The target is a DUF2087 domain-containing protein from Shouchella.

Target sequence: MKIGQLEKENIIRHFIGKDGRLKTIPAKFKKKLILLEHMLTGLEENIVYEEREINAHIQSFHDDFATIRRAWVETGFMERKEGRYTLVSPAKRPAFFNETN

Starting nanobody, numbered sequentially along its chain: ELQLVESGGGLVQAGGSLTVSCAASGSISSDQDMGWSRQAPGKERELVAEILSGGRAMYADTVKGRFTISRDNAKNTLYLQMNSLKPEDTAMYYCAADSPDDPDGDDFAYWGQGTQVTVSG

Predicted structure:
């Protein structure tokens, strides 16, 4: 049972406004994970980010950057080490959304 | 149309185990996501476990490794096995399910009345 690209797109369309901003953080884990992944758009692997850089990136999507930043670390989308942040490569991220090739 | 009734709550010592159950009236589809949320006095309700249509389980970090969600579609029953309980787990535990008619909503459509779990230290 895999979450298809169409389902991800439908959830993003529902929760992300035309301005690209998150309207509300969904309570359900599946939808939250899809949106957390979407908000990584624009971040690059192999770059070490300072916390201010991560906060600014999140603020383009949502005002509560501390909540989103914490959720990224808790879900395994990002690693935090000595106050700095790195993006976890897609192969090492949660297997919750296995895509069909 | 779908009604959810929780049972199995009670008083348990810290470090103990407890299973809560949720009986559903009507058919639970394997395509419906379900979950367990909890609310302690003075706190917001929080989702602690979710089981997806395909059977994959997801947990809040605060309960990972201690709680296990499962369901038995033949019995229309959802379970939450809670091990290594802590006083912080004290809360009213609510069973929840998606609507078959609106599975894309931002929260669950059906909620039970809850069962109290109290963990004494």
């Amino acid at each position: 049972m895999k979450i298809g690209q169409l389902e991800k797109e439908n959830i993003i369309r529902h929760f992300i406004g035309k301005d690209g901003r998150l309207k509300t953080i969904p309570a359900k884990f599946k939808k939250k994970l899809i949106l957390l992944e979407h908000m990584l758009t624009g971040l690059e692997e192999n770059i070490v980010y300072e916390e201010r850089e991560i906060n600014a990136h999140i603020q383009s999507f949502h005002d509560d950057f501390a909540t989103i930043r914490r959720a990224w670390v808790e879900t395994g989308f990002m690693e935090r080490k000595e106050g700095r942040y790195t993006l976890v490569s897609p192969a090492k991220r949660p297997a919750f959304f296995n895509e069909t090739n | 149309e779908l009604q959810l009734v929780e049972s199995g709550g009670g008083l348990v010592q810290a470090g103990g185990s407890l299973t809560v159950s949720c009986a559903a009236s009507g058919s639970i589809s394997s395509d419906q996501d379900m979950g367990w949320s909890r609310q302690a006095p003075g706190k917001e309700r929080e989702l602690v476990a979710e089981i997806l249509s395909g059977g994959r389980a997801m947990y809040a970090d605060t309960v990972k490794g201690r709680f296990t969600i499962s369901r038995d579609n033949a019995k229309n029953t959802l379970y939450l096995q809670m091990n290594s309980l802590k006083p912080e787990d004290t809360a009213m535990y609510y069973c929840a399910a998606d609507s078959p008619d609106d599975p894309d909503g931002d929260d669950f459509a059906y909620w039970g009345q809850g069962t109290q779990v109290t963990v004494s230290g």

All complexes were modeled, and all binding outcomes were predicted rather than measured.

The first variant, L52P+D107S, changed the binder's Leu52 in CDR2, which rested against target Lys30, and Asp107 in CDR3, which grazed target Ala27 and Lys28. Its predicted effect was to reduce binding. No reliable complex emerged, perhaps because proline distorted the CDR2 backbone.

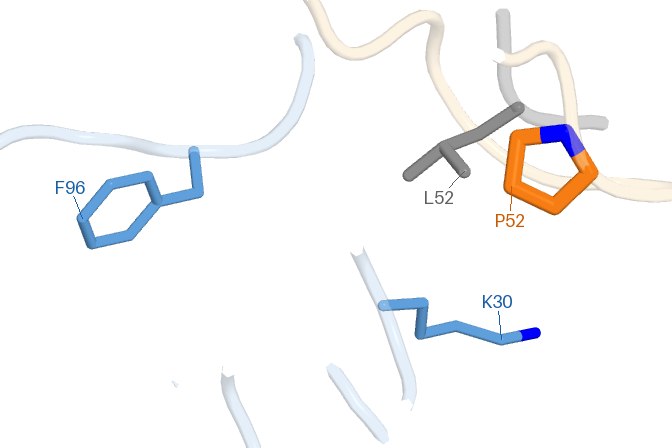
L52P is shown with the old side chain in gray, the new one in orange, and target Lys30 and Phe96 in blue. Throughout, dashed lines are the polar contacts of just the one model drawn; the text follows the consensus of the predictions, so the two can differ.

D107E lengthened that lightly engaged CDR3 acid. With this change, the target was expected to be held about equally tightly, and it was not kept. Glu107 still skimmed the same residues with the same charge, although binder Glu50 lost its hydrogen bond to the target's Lys30 backbone.

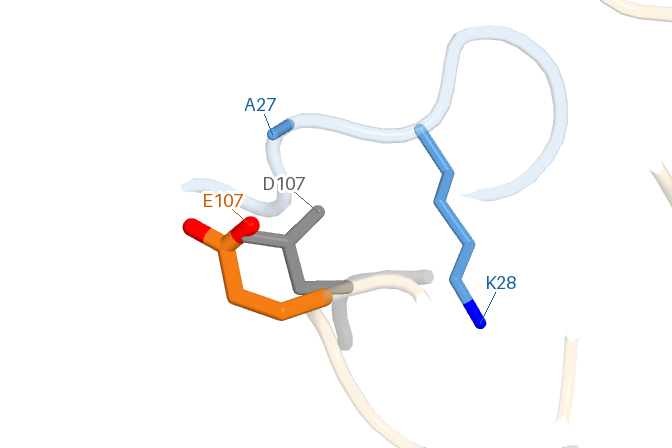
D107E is shown beside target Ala27 and Lys28.

M58F+F108Y changed CDR2 Met58, nestled among target Phe29, Lys30, Leu33 and Phe96, and CDR3 Phe108, which lay against target Lys28. The pair had essentially no effect on modeled binding and was set aside. Both replacements kept those partners, suggesting that similar bulky side chains could serve.

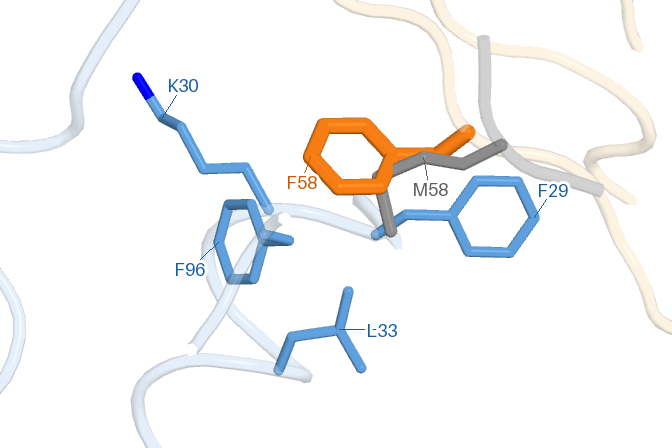
M58F is shown among target Phe29, Lys30, Leu33 and Phe96.

L52F+D98N enlarged the leucine beside target Lys30 and neutralized CDR3 Asp98, which formed a salt bridge with target Lys28. The variant reduced predicted binding and could not be placed with confidence. Losing the charge pair was a plausible cause, but the two changes were not separated.

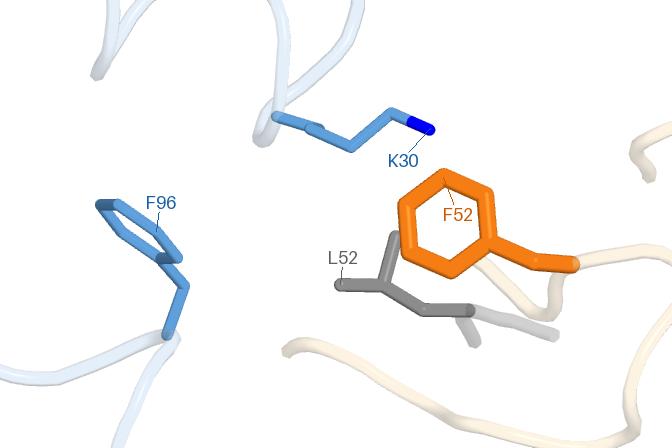
L52F is shown near target Lys30 and Phe96.

E50S+M58P replaced CDR2 Glu50, which hydrogen-bonded to the backbone of target Phe29 and Lys30, and Met58 on the adjoining hydrophobic patch. Had it been adopted, a weaker hold would have been expected. Its placement was uncertain; serine may have been too short to reach, and proline may have disturbed the strand.

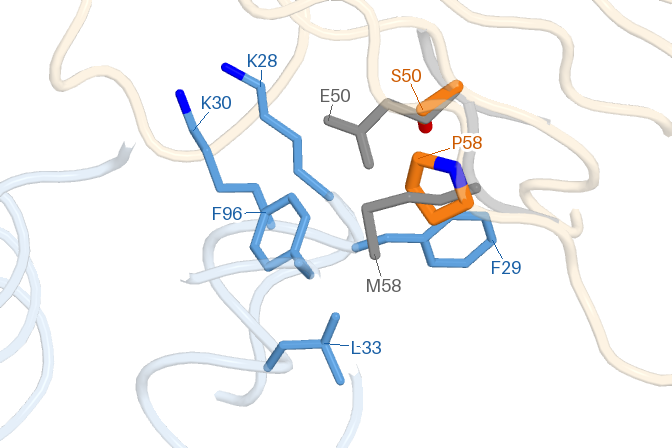
E50S+M58P is overlaid on the earlier pose near target Phe29, Lys30 and Leu33.

D33P+R56F+Y59F+D107N altered CDR1 Asp33, salt-bridged to target Lys30, and CDR2 Arg56, hydrogen-bonded to the backbone of target Ala95 and Phe96. Binder Tyr59, near target Phe29, and Asp107 made only glancing contact. The prediction was unfavorable. No dependable arrangement was found, and none of the four changes could be blamed individually.

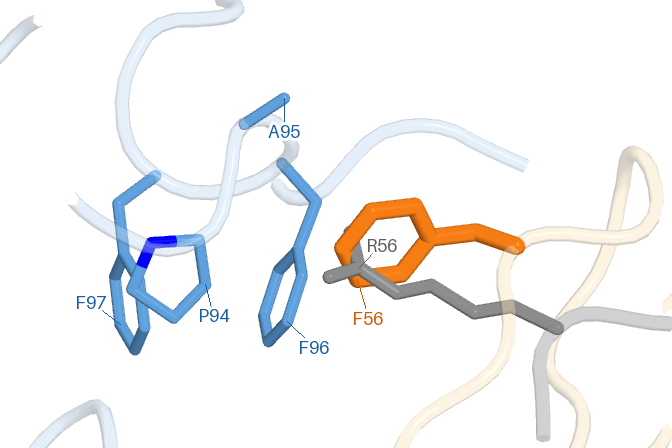
R56F is shown beside target Pro94 through Phe97.

E50N+D107V changed the glutamate bonded to the target's Phe29 and Lys30 backbone, along with the peripheral Asp107. Computed binding fell, with no well-defined complex. Both variants that had shortened and neutralized Glu50 fared worse, hinting that its reach or charge mattered.

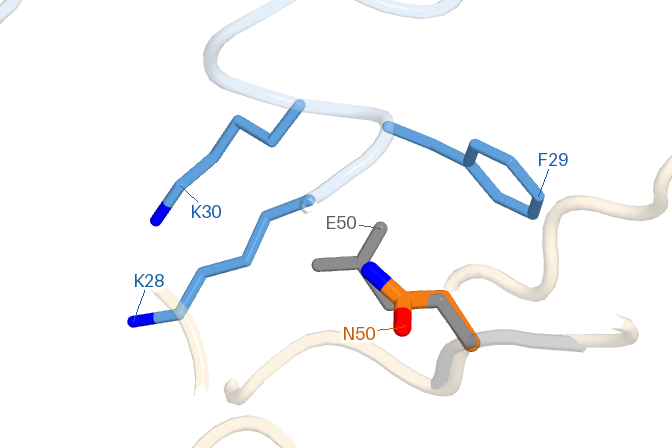
E50N is overlaid on the earlier pose near target Lys28, Phe29 and Lys30.

G105D+D107W replaced CDR3 Gly105, whose backbone hydrogen-bonded to target Lys28 and Lys31, and nearby Asp107. The target was predicted to be held more weakly. The geometry was unresolved, though the added side chains may have disfavored the loop's shape.

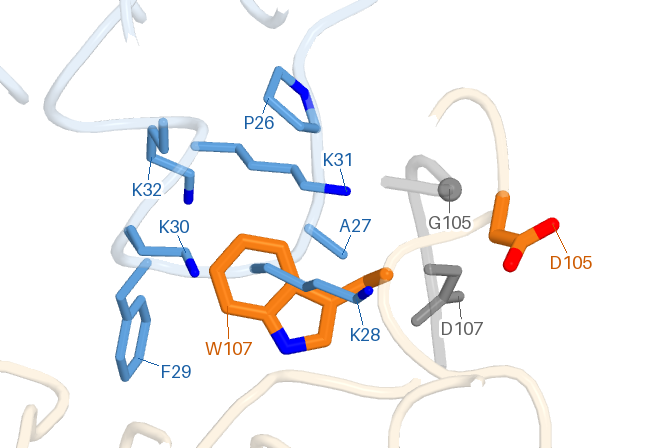
G105D+D107W is overlaid on the earlier pose beside target Pro26 through Lys32.

Y59F+D98R+D107I+F108Y changed two marginal binder contacts, Tyr59 and Asp107, and two partners of target Lys28, Asp98 and Phe108. The combination was computed to be unfavorable and gave no trustworthy complex. Arginine facing a lysine would turn attraction into repulsion, a likely contributor.

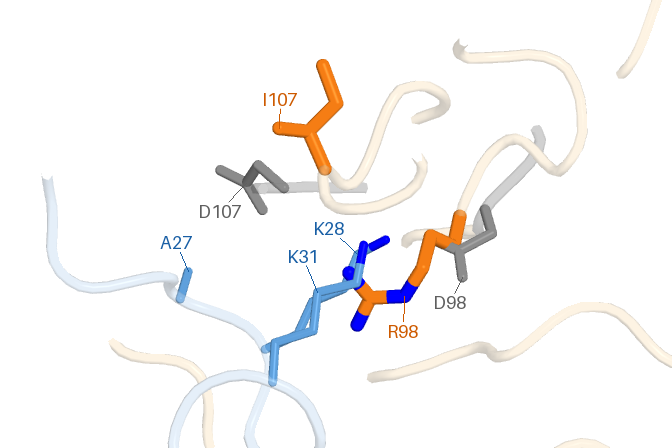
D98R+D107I is overlaid on the earlier pose near target Ala27, Lys28 and Lys31.

D98Y changed only the aspartate paired with target Lys28. Its effect was to lower predicted binding, leaving the binder without a reliable position. Asparagine, arginine and now tyrosine had all accompanied losses here, and this isolated change suggested that the salt bridge was needed.

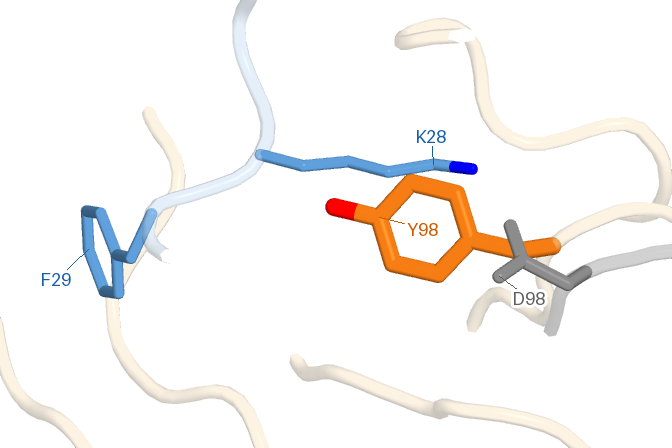
D98Y is overlaid on the earlier pose beside target Lys28 and Phe29.

G54Y+D107L replaced CDR2 Gly54, which had no lasting target contact, and Asp107, at the edge of target Ala27 and Lys28. A looser hold was predicted. No convincing complex formed, and the original contacts did not explain why.

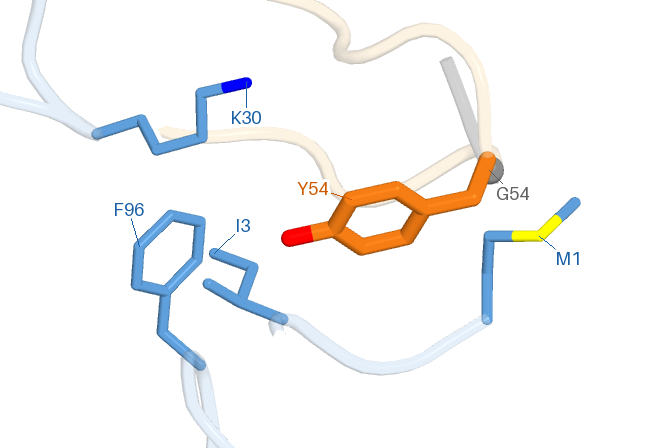
G54Y is overlaid on the earlier pose near target Met1, Ile3 and Phe96.

R56F, now alone, replaced the arginine that lay against target Ala95 and Phe96 and bonded to their backbone. The prediction was favorable, making this the best design so far. Phe56 gave up the hydrogen bonds but kept the packing, so this nonpolar surface probably suited a ring better than a charge. Its earlier companions had apparently masked the benefit.

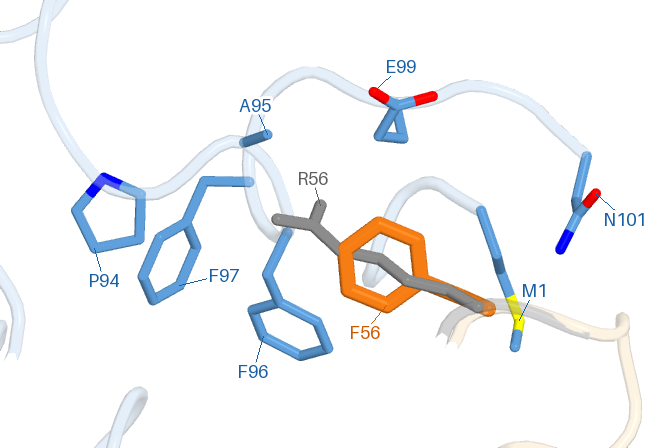
R56F is shown with target Pro94, Ala95, Phe96 and their neighbors.

On that background came L52F+D102Q+G105P+D107A. Leu52 now touched target Met1, Lys30 and Phe96. In CDR3, Asp102 grazed target Lys31, the Gly105 backbone bonded to that lysine, and Asp107 remained marginal. The variant improved predicted binding, and all four changes were carried forward.

Phe52 lay among target Phe29, Lys30, Leu33 and Phe96, Pro105 met target His14 and Phe15, and Gln102 had no stable partner. Binder Pro105, Asp106 and Ala107 all made hydrogen bonds with target Lys28, although some contacts with target Lys30 and Lys31 disappeared. Fuller hydrophobic packing and a stiffer loop may both have helped, but neither was isolated.

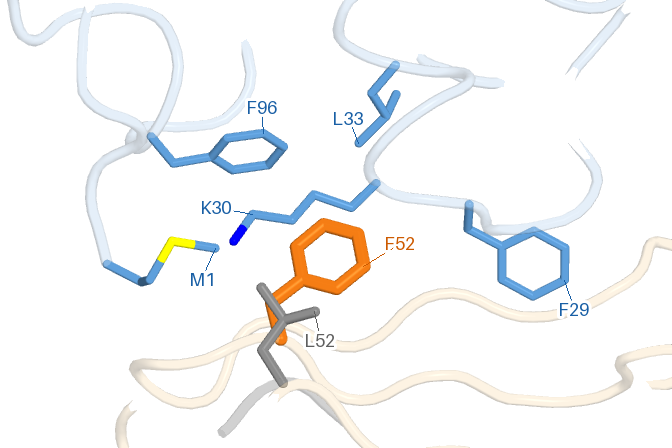
L52F is shown among target Met1, Phe29, Lys30, Leu33 and Phe96.

D106Q changed the CDR3 aspartate that fitted against target Phe15, Pro26 and Ala27 and hydrogen-bonded to the target's Ala27 and Lys28 backbone. The target was expected to be held more weakly than by the best design so far. Gln106 retained only the Phe15 contact, suggesting that the short carboxylate suited this backbone better than a longer amide.

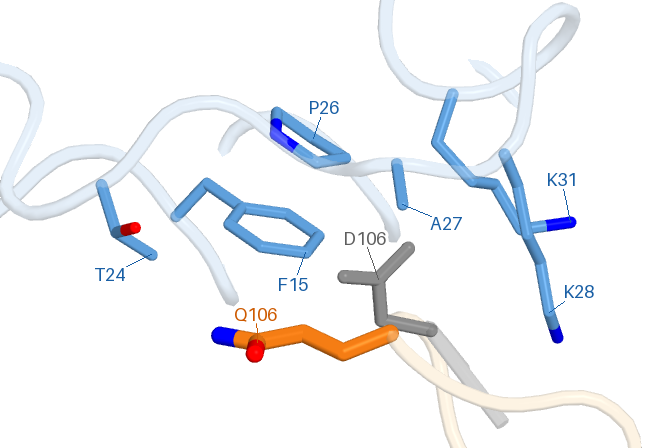
D106Q is shown near target Phe15, Pro26, Ala27 and Lys28.

D33Q+E50V+Y59A+D106Y removed that same aspartate, together with Asp33, paired with target Lys30, and Glu50, bonded to the target's Phe29 backbone. It also trimmed Tyr59, which skirted Phe29. The prediction was strongly unfavorable, with no credible complex. Losing several polar anchors together probably outweighed any relief of repulsion between Asp33 and target Glu7.

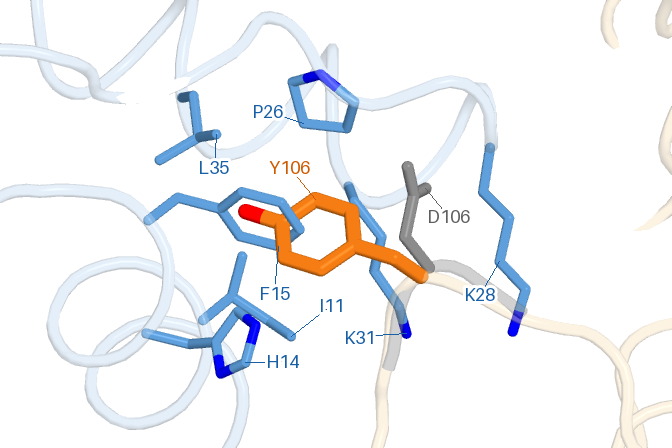
D106Y is overlaid on the earlier pose near target His14, Phe15 and Pro26.

F108Q replaced the CDR3 ring resting on target Lys28. It sharply reduced predicted binding, and the binder's position became uncertain. Since tyrosine had been tolerated earlier, the lysine's long side chain seemed to need an aromatic surface to lie against.

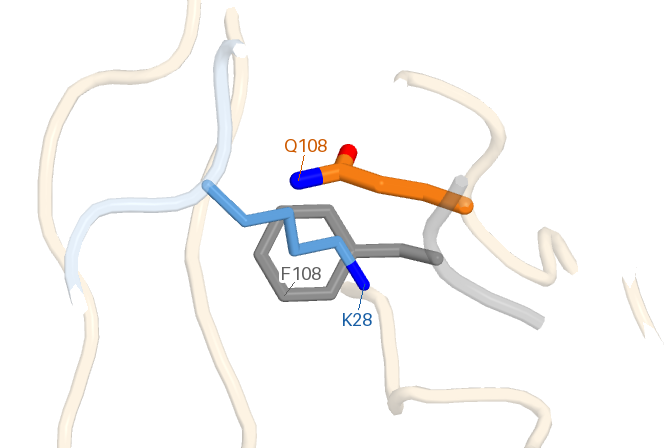
F108Q is shown beside target Lys28.

F52R+F56W changed two CDR2 rings that touched target Phe96, with Phe52 also reaching target Phe29, Lys30 and Leu33. Adopting it was predicted to weaken the hold greatly. No secure placement emerged. Arginine likely suited neither the hydrophobic patch nor the lysine, though tryptophan's bulk may also have interfered.

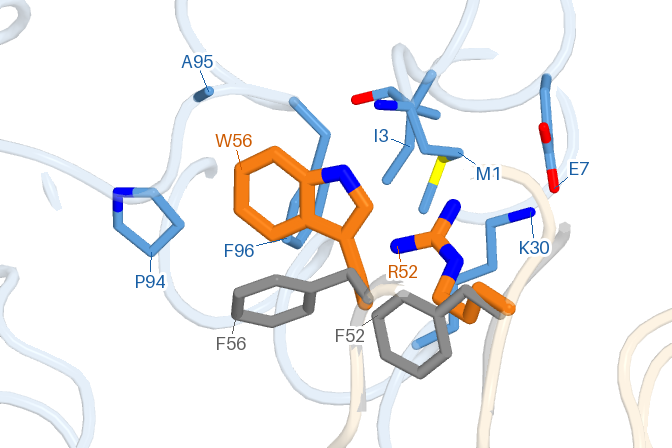
F52R+F56W is overlaid on the earlier pose near target Lys30, Ala95 and Phe96.

A107E put an acid where the binder's Ala107 bonded through its backbone to target Lys28. The modeled effect was unfavorable. That bond survived, but binder Pro105 lost its bond to Lys28, and Asp106 lost its packing with target Pro26 and its bond to target Ala27. New bonds from binder Asp104 and Asp106 to target Lys28 and His14, respectively, apparently did not compensate. Glutamate had been neutral in place of aspartate, so its cost here probably reflected disturbance of the remodeled loop.

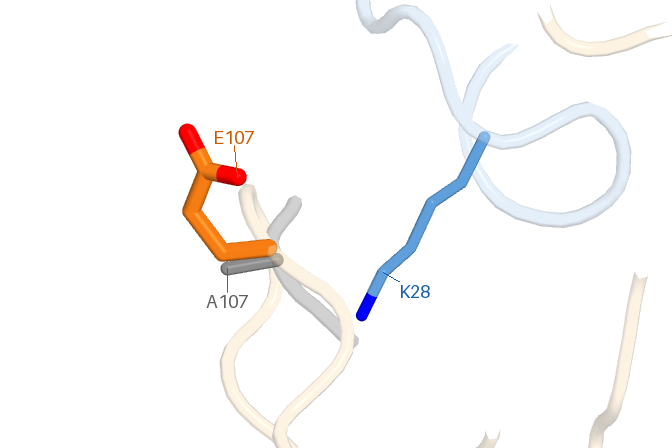
A107E is shown beside target Lys28.

G54N+G55N changed two CDR2 glycines, of which Gly54 brushed target Met1 and Gly55 had no consistent contact. The variant greatly improved predicted binding and was kept. Asn54 settled against target Met1 and Ile3 and hydrogen-bonded to the backbone of target Phe96 and Asn98, while Asn55 only grazed target Thr100. Binder Asp33 and Glu50 also gained contacts with target Lys30. Asn54 seemed the likelier contributor, its compact amide perhaps fitting where tyrosine had not, but it was never tested alone.

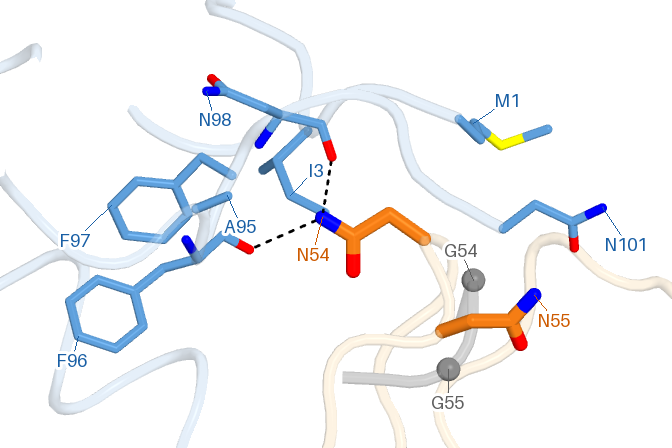
G54N+G55N is shown near target Met1, Ile3, Phe96 and Asn98.

This last variant was the best overall and was predicted to bind far better than the starting nanobody. It carried L52F+G54N+G55N+R56F+D102Q+G105P+D107A.

Final sequence: ELQLVESGGGLVQAGGSLTVSCAASGSISSDQDMGWSRQAPGKERELVAEIFSNNFAMYADTVKGRFTISRDNAKNTLYLQMNSLKPEDTAMYYCAADSPDQPDPDAFAYWGQGTQVTVSG

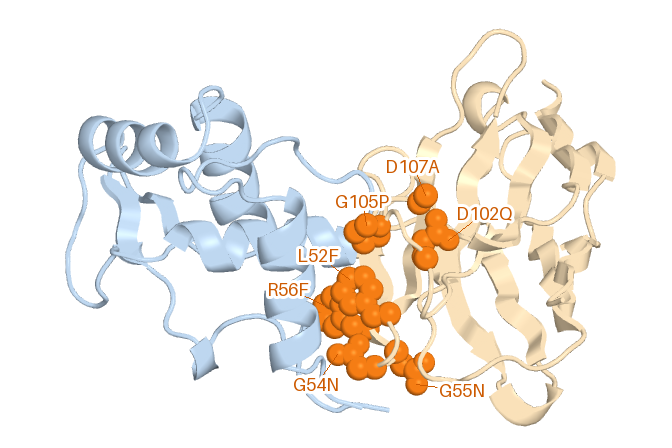
The final complex is shown with the target in pale blue, the binder in pale orange, and the changed side chains as orange spheres.

For this target, the predictions favored acids at binder positions 33 and 98 to pair with target Lys30, Lys31 and Lys28, and at 50 and 106 to bond to the target backbone from Ala27 to Lys30. They favored hydrophobic side chains at binder positions 52, 56 and 58 over target Phe29, Leu33 and Pro94 through Phe96, and an aromatic ring at 108 against target Lys28. Binder Asn54, Pro105 and Ala107 extended the interface, although each arrived with other changes. The predictions argued against removing the anchoring acids, making position 108 nonaromatic or replacing Ala107 with glutamate. Less directly, they also disfavored arginine at 52 and proline at 33, 52 or 58.